Interviewer: What is the target?

Designer: An ABM domain-containing protein from the fungal family Sordariaceae, possibly just one domain of it.

Interviewer: And the site?

Designer: It spans a helical stretch, a neighbouring strand and nearby loops. The structures and binding changes here all come from computation, and no measurement confirms them.

Interviewer: The target's sequence is: MPDEIPIPDNDQAPPEPETQTAKSSPSPSYAIPEGEFCVFGKVYARPQHASALARVYEETTRLAASEPGMIYYSISQEPEAEDTTTDDAGRGEGGGGGEKKRSRVFYFFEQYTGREAFEAHNRQPIIRKLLDEDKYIETVEDVVFTKPLKGVGSVGPAGK

The starting design, an 89-residue minibinder, is: SVEIKEEENRMKIKLELDGYDVTVKMRRVKEEELEDEDNEDAIWKITLIIMSKDGDYSTFFVGKAYVTSDDDKEIEEEVREFIKEEILN

Computed backbone of the complex, before any changes:
Amino acid sequence: MPDEIPIPDNDQAPPEPETQTAKSSPSPSYAIPEGEFCVFGKVYARPQHASALARVYEETTRLAASEPGMIYYSISQEPEAEDTTTDDAGRGEGGGGGEKKRSRVFYFFEQYTGREAFEAHNRQPIIRKLLDEDKYIETVEDVVFTKPLKGVGSVGPAGK
Amino acid sequence: SVEIKEEENRMKIKLELDGYDVTVKMRRVKEEELEDEDNEDAIWKITLIIMSKDGDYSTFFVGKAYVTSDDDKEIEEEVREFIKEEILN
């Protein structure tokens, strides 16, 4: 059965311009596919800044609606854990506390028409500051770049 | 011209390479990552690289890239080599 579609593409070898080396070297664990792609990942906020990061992501979501080449942009925050085992009798918080703590864990799912749209998104001042400074994000983990399978029915935002 | 800022489990390195200003963010590897045979000697995991030159900015979310030393000089050398081989190539 394997003769369904061999994409026999090893014959495009002629060119070795100087752009060089790009000839299919095995990429590291980070490799953006050609053309349209999705990217997923997880972001941990610094403990004291989960709410602030959520507000930044509300703004970047609003800006994403007008970004060229942005097909889908969704930032989700884990539901608040019931981490107040709350038998705590009011001792835990040096002062500020009291209010519920939002989860520090955010997930992103984004879909772009191509690498250039992704890079333009990341060059926006709000994103550059977010990623370059150490203020809100503790770390970004589990980033995966994928190719949407051929098909239809992109999942739009659920609306409500 | 290398600047290293280290916290208990995180490190940020700023350096120049091939005309780029580079910021590298790393975190200390977790115990479960050492069970992966890909890099049993890892000490730091590179998570983010930001490169800029002449006002242009590129961001690289790095998946599995590890540094196997805890000495500042060796860390810098491994990071520079990674960038040259995997990003600038």
């Amino acid at each position: 059965m394997p003769d369904e579609i061999p994409i026999p593409d090893n014959d495009q070898a002629p060119p070795e311009p100087e752009t060089q080396t790009a000839k299919s070297s095995p990429s590291p664990s980070y490799a953006i596919p050609e053309g349209e792609f999705c990217v997923f990942g997880k972001v941990y906020a610094r403990p004291q800044h989960a709410s602030a990061l959520a507000r930044v992501y509300e703004e970047t979501t609003r800006l994403a609606a007008s970004e060229p080449g942005m097909i889908y942009y969704s930032i989700s925050q884990e539901p608040e854990a019931e981490d107040t085992t709350t038998d705590d009798a009011g001792r835990g918080e040096g002062g500020g506390g009291g209010e519920k703590k939002r989860s520090r864990v955010f997930y992103f799912f984004e879909q772009y028409t191509g690498r250039e749209a992704f890079e333009a998104h990341n060059r926006q001042p709000i994103i550059r500051k977010l990623l370059d400074e150490d203020k809100y994000i503790e770390t970004v983990e589990d980033v995966v770049f994928t190719k949407p399978l051929k098909g239809v029915g992109s999942v739009g935002p659920a609306g409500k | 011209s290398v600047e290293i800022k280290e916290e208990e489990n995180r490190m940020k390195i700023k350096l120049e390479l091939d005309g780029y200003d580079v910021t590298v963010k790393m975190r200390r590897v977790k115990e479960e990552e050492l069970e992966d045979e890909d890099n049993e000697d890892a000490i730091w995991k590179i998570t983010l690289i930001i490169m800029s030159k002449d006002g242009d900015y590129s961001t690289f979310f790095v998946g599995k890239a590890y540094v196997t030393s805890d000495d500042d000089k060796e860390i810098e050398e491994e990071v520079r080599e990674f960038i040259k081989e995997e990003i600038l190539n």

Each trial changes the parent, the best design so far. Tighter or looser binding after Gly63→Pro?

Designer: Tighter, by prediction. This binder loop glycine only grazes target Ser29 and Tyr30, whereas proline rests against Tyr30 as the pose shifts. Its ring probably adds nonpolar contact and stiffens the loop. This becomes the parent.

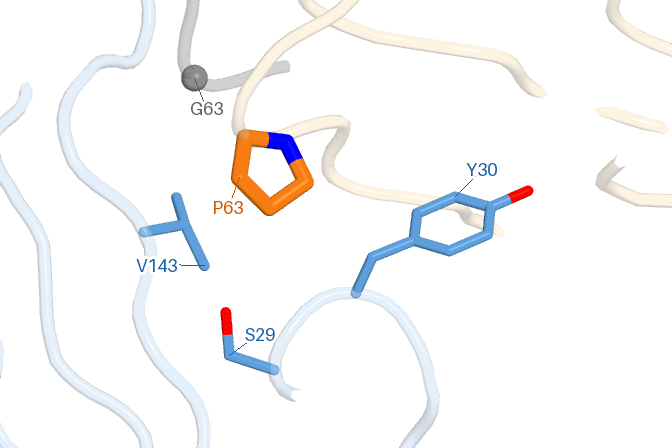
Gly63→Pro near target Ser29, Tyr30 and Val143, with the old side chain gray, the new orange and target residues blue. Only one of the repeated predictions is pictured each time, with dashes for its possible hydrogen bonds; the text follows the consensus of the predictions, so the two can differ.

Interviewer: How would binding shift with Arg27→Lys + Asp38→Ala + Glu78→Leu?

Designer: It would likely weaken sharply, so the parent stays. Lysine keeps the strand arginine's salt bridge to target Glu141, Ala38 merely brushes target Thr19, and helix position 78 has no lasting contact either way. The pose moves, but these contacts don't explain the loss.

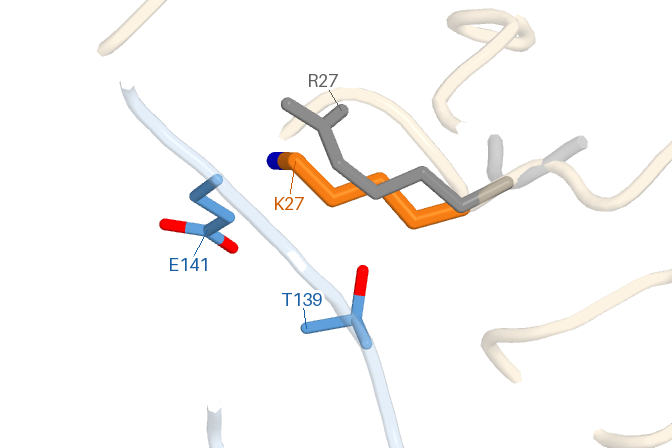
Arg27→Lys beside target Thr139 and Glu141.

Interviewer: Up, down or flat: how does Val62→Ile affect binding?

Designer: Flat, in the prediction. The longer loop side chain turns a glancing touch on target Tyr30 into packing, and the pose shifts, without evident benefit. Valine stays.

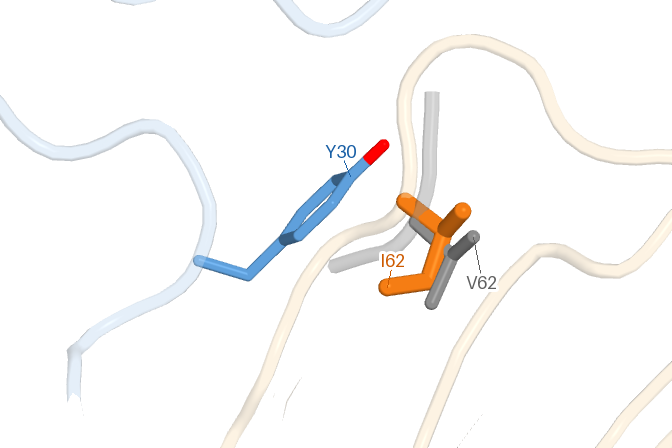
Val62→Ile beside target Tyr30.

Interviewer: Might Arg10→Leu + Thr59→Val + Glu86→His be expected to bind more poorly?

Designer: No; it should bind better, and becomes the parent. On a binder strand, Leu10 gives up arginine's hydrogen bonds to the target backbone but still lies against target Glu138, and removes a positive charge near target Arg46. Val59, also on a strand, adds target Leu131 to its contact with Asn122. Helix position 86 stays against target Tyr30. Less repulsion and more nonpolar packing may both help.

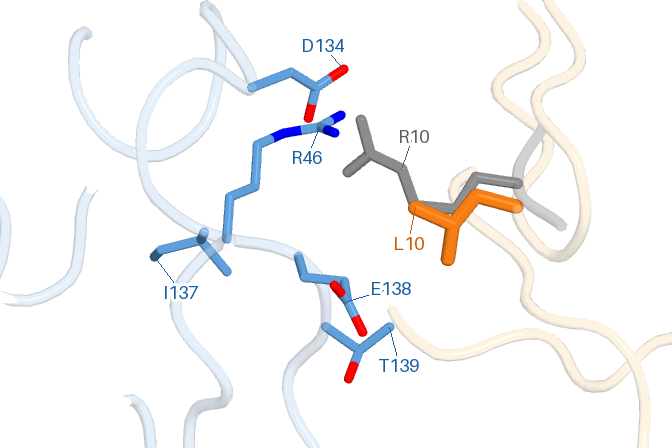
Arg10→Leu among target Arg46, Asp134, Ile137 and Glu138.

Interviewer: If we swap in Lys25→Leu + Phe61→Glu + Asn89→Thr, does the binder hold on differently?

Designer: Yes, it is predicted to lose hold badly, with no reliable pose, and is dropped. The parent's Lys25 pairs with target Asp134 and hydrogen-bonds to the backbone of Leu131; a leucine side chain can do neither. Loop residue Phe61 covers target Phe118, Val140 and Val143, an oily patch ill suited to glutamate. Either could be costly, while terminal Asn89 hardly meets the target.

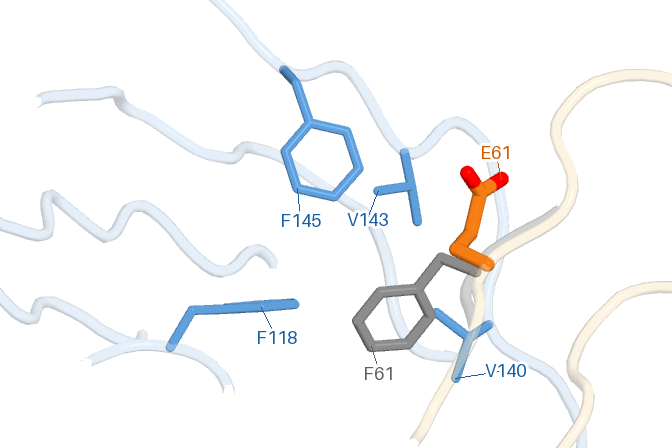
Phe61→Glu laid onto the parent's pose, near target Phe118, Val140, Val143 and Phe145.

Interviewer: Tighter or looser after Leu48→Ile + Pro63→Leu + His86→Tyr?

Designer: Far looser, by prediction, with no dependable pose, so the parent stands. Its Pro63 and His86 both lean on target Tyr30, while strand residue Leu48 skims target Leu131. Losing proline's rigidity may matter, but the substitutions can't be separated.

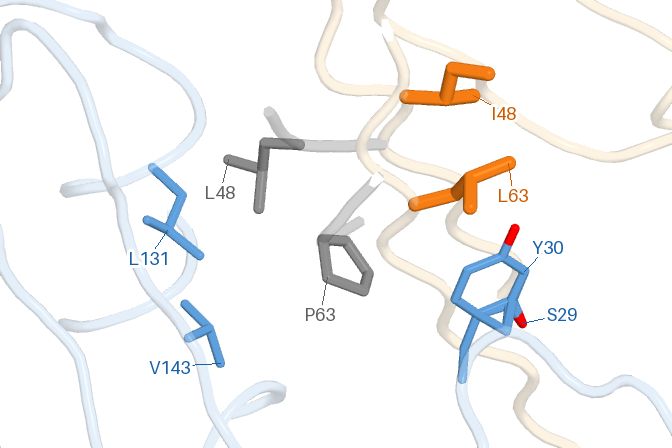
Pro63→Leu and Leu48→Ile laid onto the parent's pose, near target Ser29, Tyr30, Leu131 and Val143.

Interviewer: What would Lys12→Arg + Tyr57→Glu + His86→Val do to binding?

Designer: It would likely weaken, so the parent stays. Strand residue Tyr57 spreads across target Asn122, Arg123, Arg128 and Asp132, hydrogen-bonding to the last. Glutamate keeps only Arg128, with a salt bridge that may not repay the ring's lost surface. Arg12 preserves the pairing with target Asp134, and Val86 scarcely reaches target Tyr30.

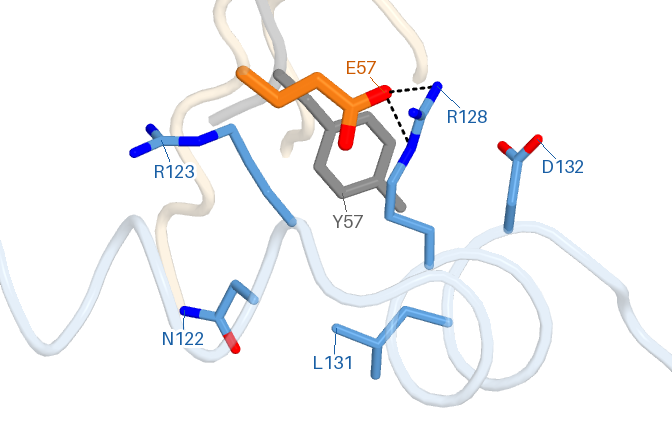
Tyr57→Glu among target Asn122, Arg123, Arg128 and Asp132.

Interviewer: Up, down or flat for Ser58→Lys + Phe61→Tyr + Tyr66→Phe?

Designer: Up, as modelled, giving a new parent. Strand position 58, previously without a stable partner, forms a salt bridge with target Glu119. In a shifted pose, Tyr61 keeps phenylalanine's contacts and adds target Phe108 and Phe145, while Phe66 just brushes target Ala22. The charge pair and wider aromatic packing are both plausible contributors.

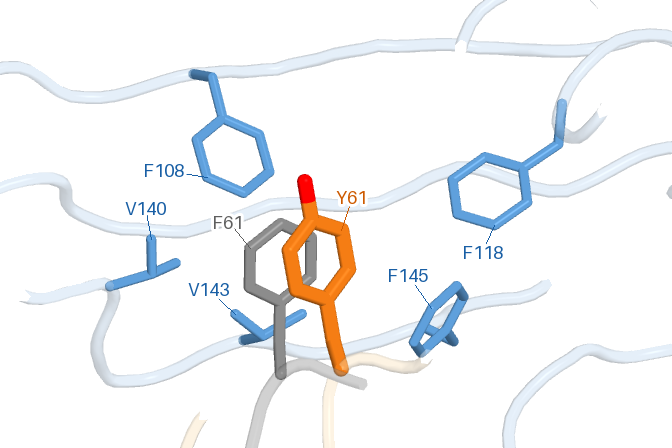
Phe61→Tyr among target Phe108, Phe118, Val140, Val143 and Phe145.

Interviewer: Might Leu10→Arg + Val59→Thr + His86→Glu bind more poorly?

Designer: Yes, much poorer binding is expected, and these reversions are discarded. Arg10 regains backbone hydrogen bonds and pairs with target Asp134, but again sits near Arg46. Thr59 loses target Leu131, and Glu86 trades target Ser24 for Tyr30. The extra polar bonds apparently don't compensate.

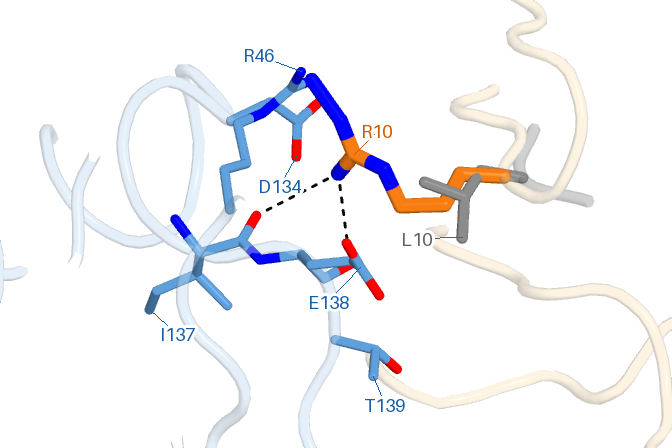
Leu10→Arg among target Arg46, Asp134, Ile137 and Glu138.

Interviewer: With Arg27→Lys + Asp38→Glu + Tyr57→Asp, does the binder hold on differently?

Designer: Yes, its predicted hold is far weaker, so the parent stays. Asp57 forms a salt bridge with target Arg128 but abandons tyrosine's other partners, again suggesting that broad coverage matters. Lys27 retains target Glu141, and loop position 38 loses only a faint touch on target Gln20.

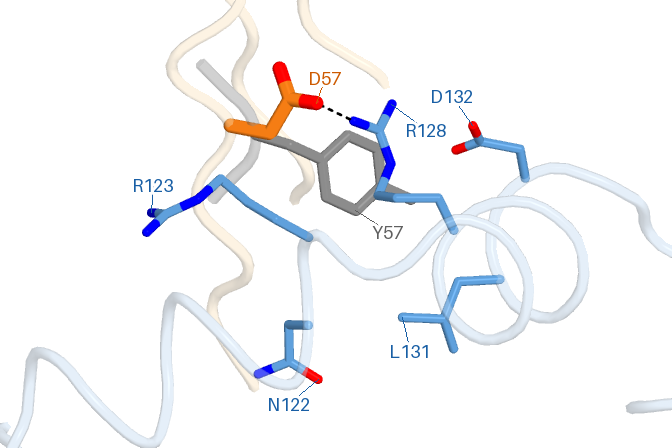
Tyr57→Asp among target Asn122, Arg123, Arg128 and Asp132.

Interviewer: Tighter or looser after Glu7→Asp + Ile50→Phe + Phe60→Tyr?

Designer: Much looser, by prediction, and it is set aside. Loop residue Glu7 pairs with target Arg46; aspartate, probably too short, does not. On the strands, Phe50 still meets target Leu131 and Tyr60 grazes target Ser29 and Tyr30. The pose shifts and binder Tyr61 loses target Val140, so the salt bridge is only one suspect.

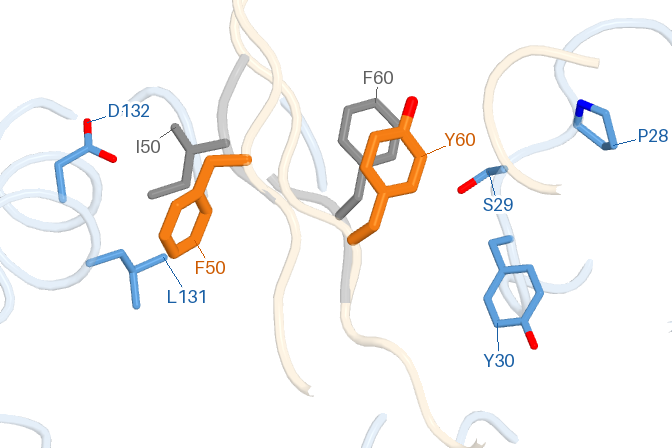
Ile50→Phe and Phe60→Tyr near target Ser29, Tyr30, Leu131 and Asp132.

Interviewer: How would binding shift with Glu6→Arg + Ser52→Asp + Val62→Pro?

Designer: It would probably strengthen, and this becomes the parent. Strand position 52 gains a salt bridge to target Arg128, this time with Tyr57 still in place. Pro62 settles against target Tyr30, where valine had no lasting contact, and may stiffen the loop further. Position 6 has no steady partner before or after. The pose also shifts, so credit is uncertain.

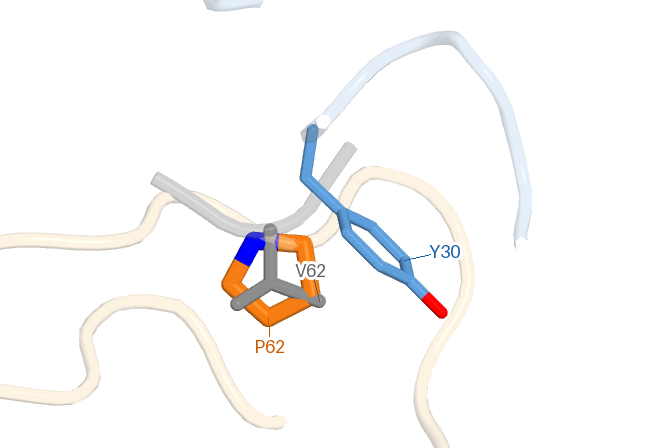
Val62→Pro beside target Tyr30.

Interviewer: Up, down or flat for Val59→Ile?

Designer: Flat, as computed. Isoleucine keeps target Asn122 and Leu131 and also reaches Phe118, but valine seems to supply enough nonpolar surface already, and it stays.

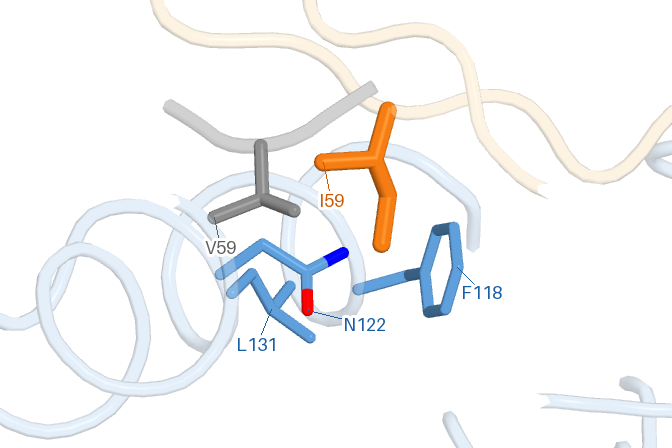
Val59→Ile among target Phe118, Asn122 and Leu131.

Interviewer: Might Leu48→Met + Phe60→His + Phe82→Tyr bind more poorly?

Designer: No; binding should be similar, so the parent stays. Met48 packs against target Leu131 and Val140, beyond leucine's light touch. His60 engages target Tyr30 more fully, while helix position 82 loses it. Gains and losses may cancel.

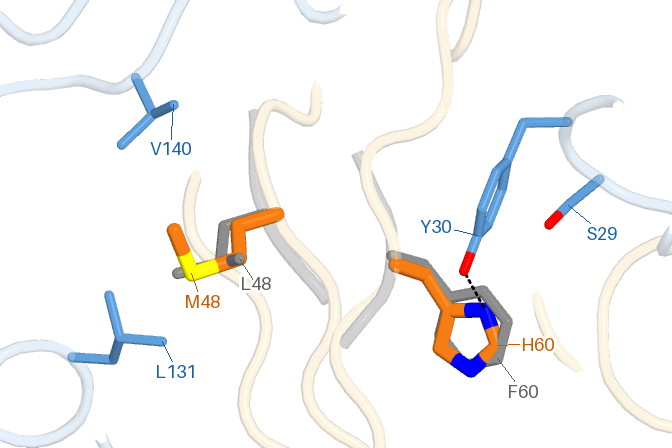
Leu48→Met and Phe60→His near target Ser29, Tyr30, Leu131 and Val140.

Interviewer: If we swap in Glu32→Lys, does the hold change?

Designer: Not really, by prediction, and it isn't kept. Neither side chain at this helix position engages the target. Binder Asp52 loses its bridge to target Arg128 in this model, which cautions against crediting that pair too heavily.

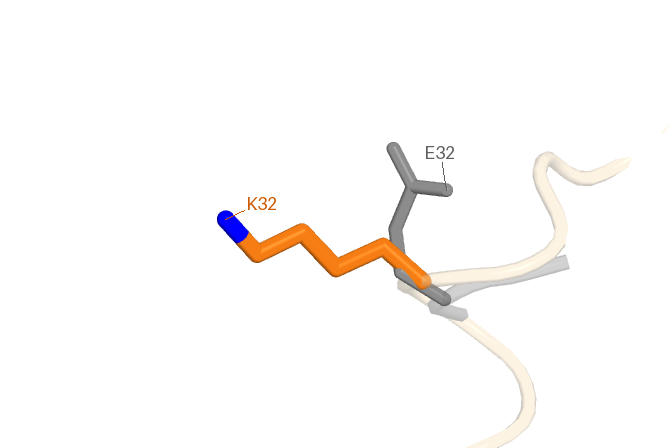
Glu32→Lys, with no target residue close enough to draw.

Interviewer: Tighter or looser after Ile50→Trp + Lys58→His + Tyr61→Trp?

Designer: Neither, really, as modelled, so the parent stays. Trp50 keeps target Leu131 and hydrogen-bonds to Asp132. Trp61 adds target Phe118 and Phe145 to Val140 and Val143, and His58 leaves target Glu119 for Pro26. The larger rings fit in a shifted pose, but binder Lys5, Lys12 and Lys25 each lose a polar bond, perhaps offsetting the gains.

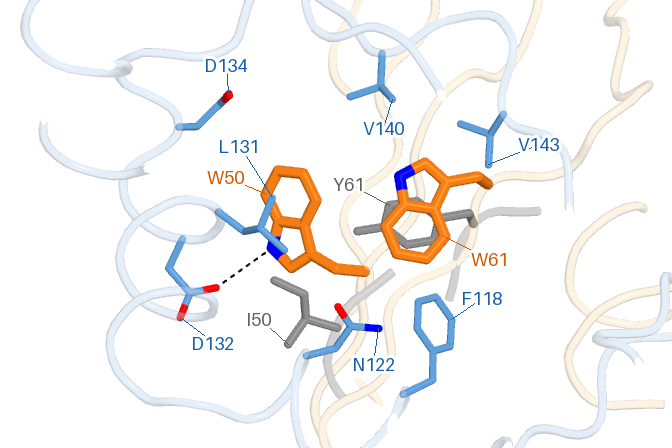
Tyr61→Trp and Ile50→Trp near target Phe118, Leu131, Asp132, Val140 and Val143.

Interviewer: How would binding shift with Leu10→Arg + Tyr57→Asp + His86→Trp?

Designer: It would likely weaken, and it is rejected. Arg10 brings back the like charge near target Arg46, and Asp57 pairs with target Arg128 but loses Asn122. Trp86 spreads over target Lys23, Pro26 and Tyr30, giving up histidine's hydrogen bond to Tyr30. Any of these could contribute.

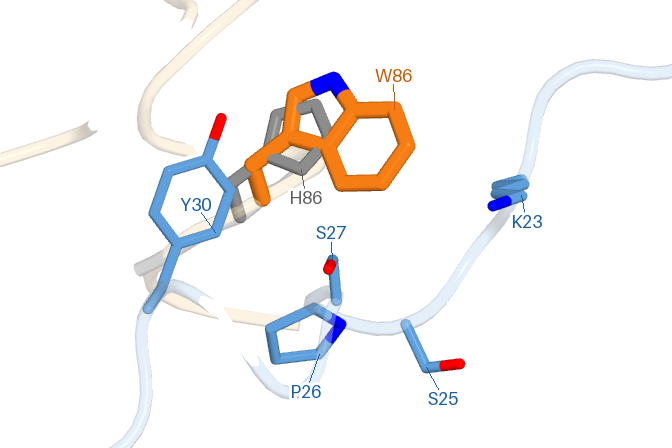
His86→Trp near target Lys23, Pro26 and Tyr30.

Interviewer: Which design comes out best overall?

Designer: The one carrying Glu6→Arg + Arg10→Leu + Ser52→Asp + Ser58→Lys + Thr59→Val + Phe61→Tyr + Val62→Pro + Gly63→Pro + Tyr66→Phe + Glu86→His. It is predicted to bind far better than the start, with a confidently modelled interface.

Its sequence is: SVEIKREENLMKIKLELDGYDVTVKMRRVKEEELEDEDNEDAIWKITLIIMDKDGDYKVFYPPKAFVTSDDDKEIEEEVREFIKEHILN

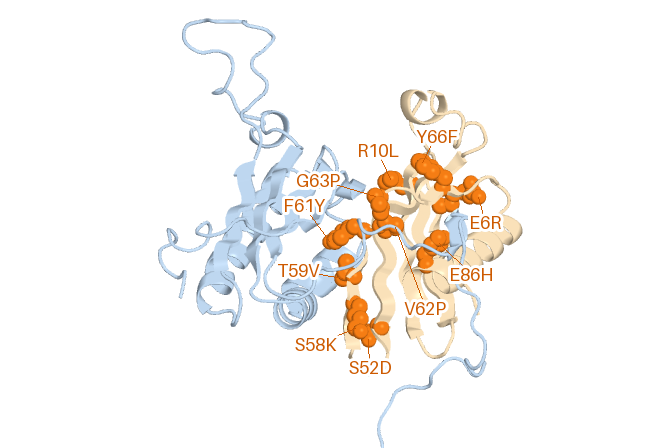
The final complex, target pale blue and binder pale orange, with side chains that differ from the start as orange spheres.

Interviewer: What does this target want from a binder?

Designer: The predictions favor an aromatic ring at binder position 61 over target Val140 and Val143, nonpolar residues at 50 and 59 against target Leu131, and Tyr57 across target Asn122, Arg123 and Arg128. Around target Tyr30 they favor Pro62, Pro63 and His86, with Pro63 the only substitution to help on its own.

They also favor complementary charges: binder Glu7 for target Arg46, Lys12 for Asp134, Arg27 for Glu141 and possibly Asp52 for Arg128, with Lys25 bonding to the target backbone and uncharged Leu10 beside Glu138.

They argue against acids at 57 or 61, returning arginine to 10, and shortening Glu7 or Arg27, though each was tested only alongside other substitutions. Extra bulk at 50, 59 or 61 brings no predicted gain, even when it adds contacts.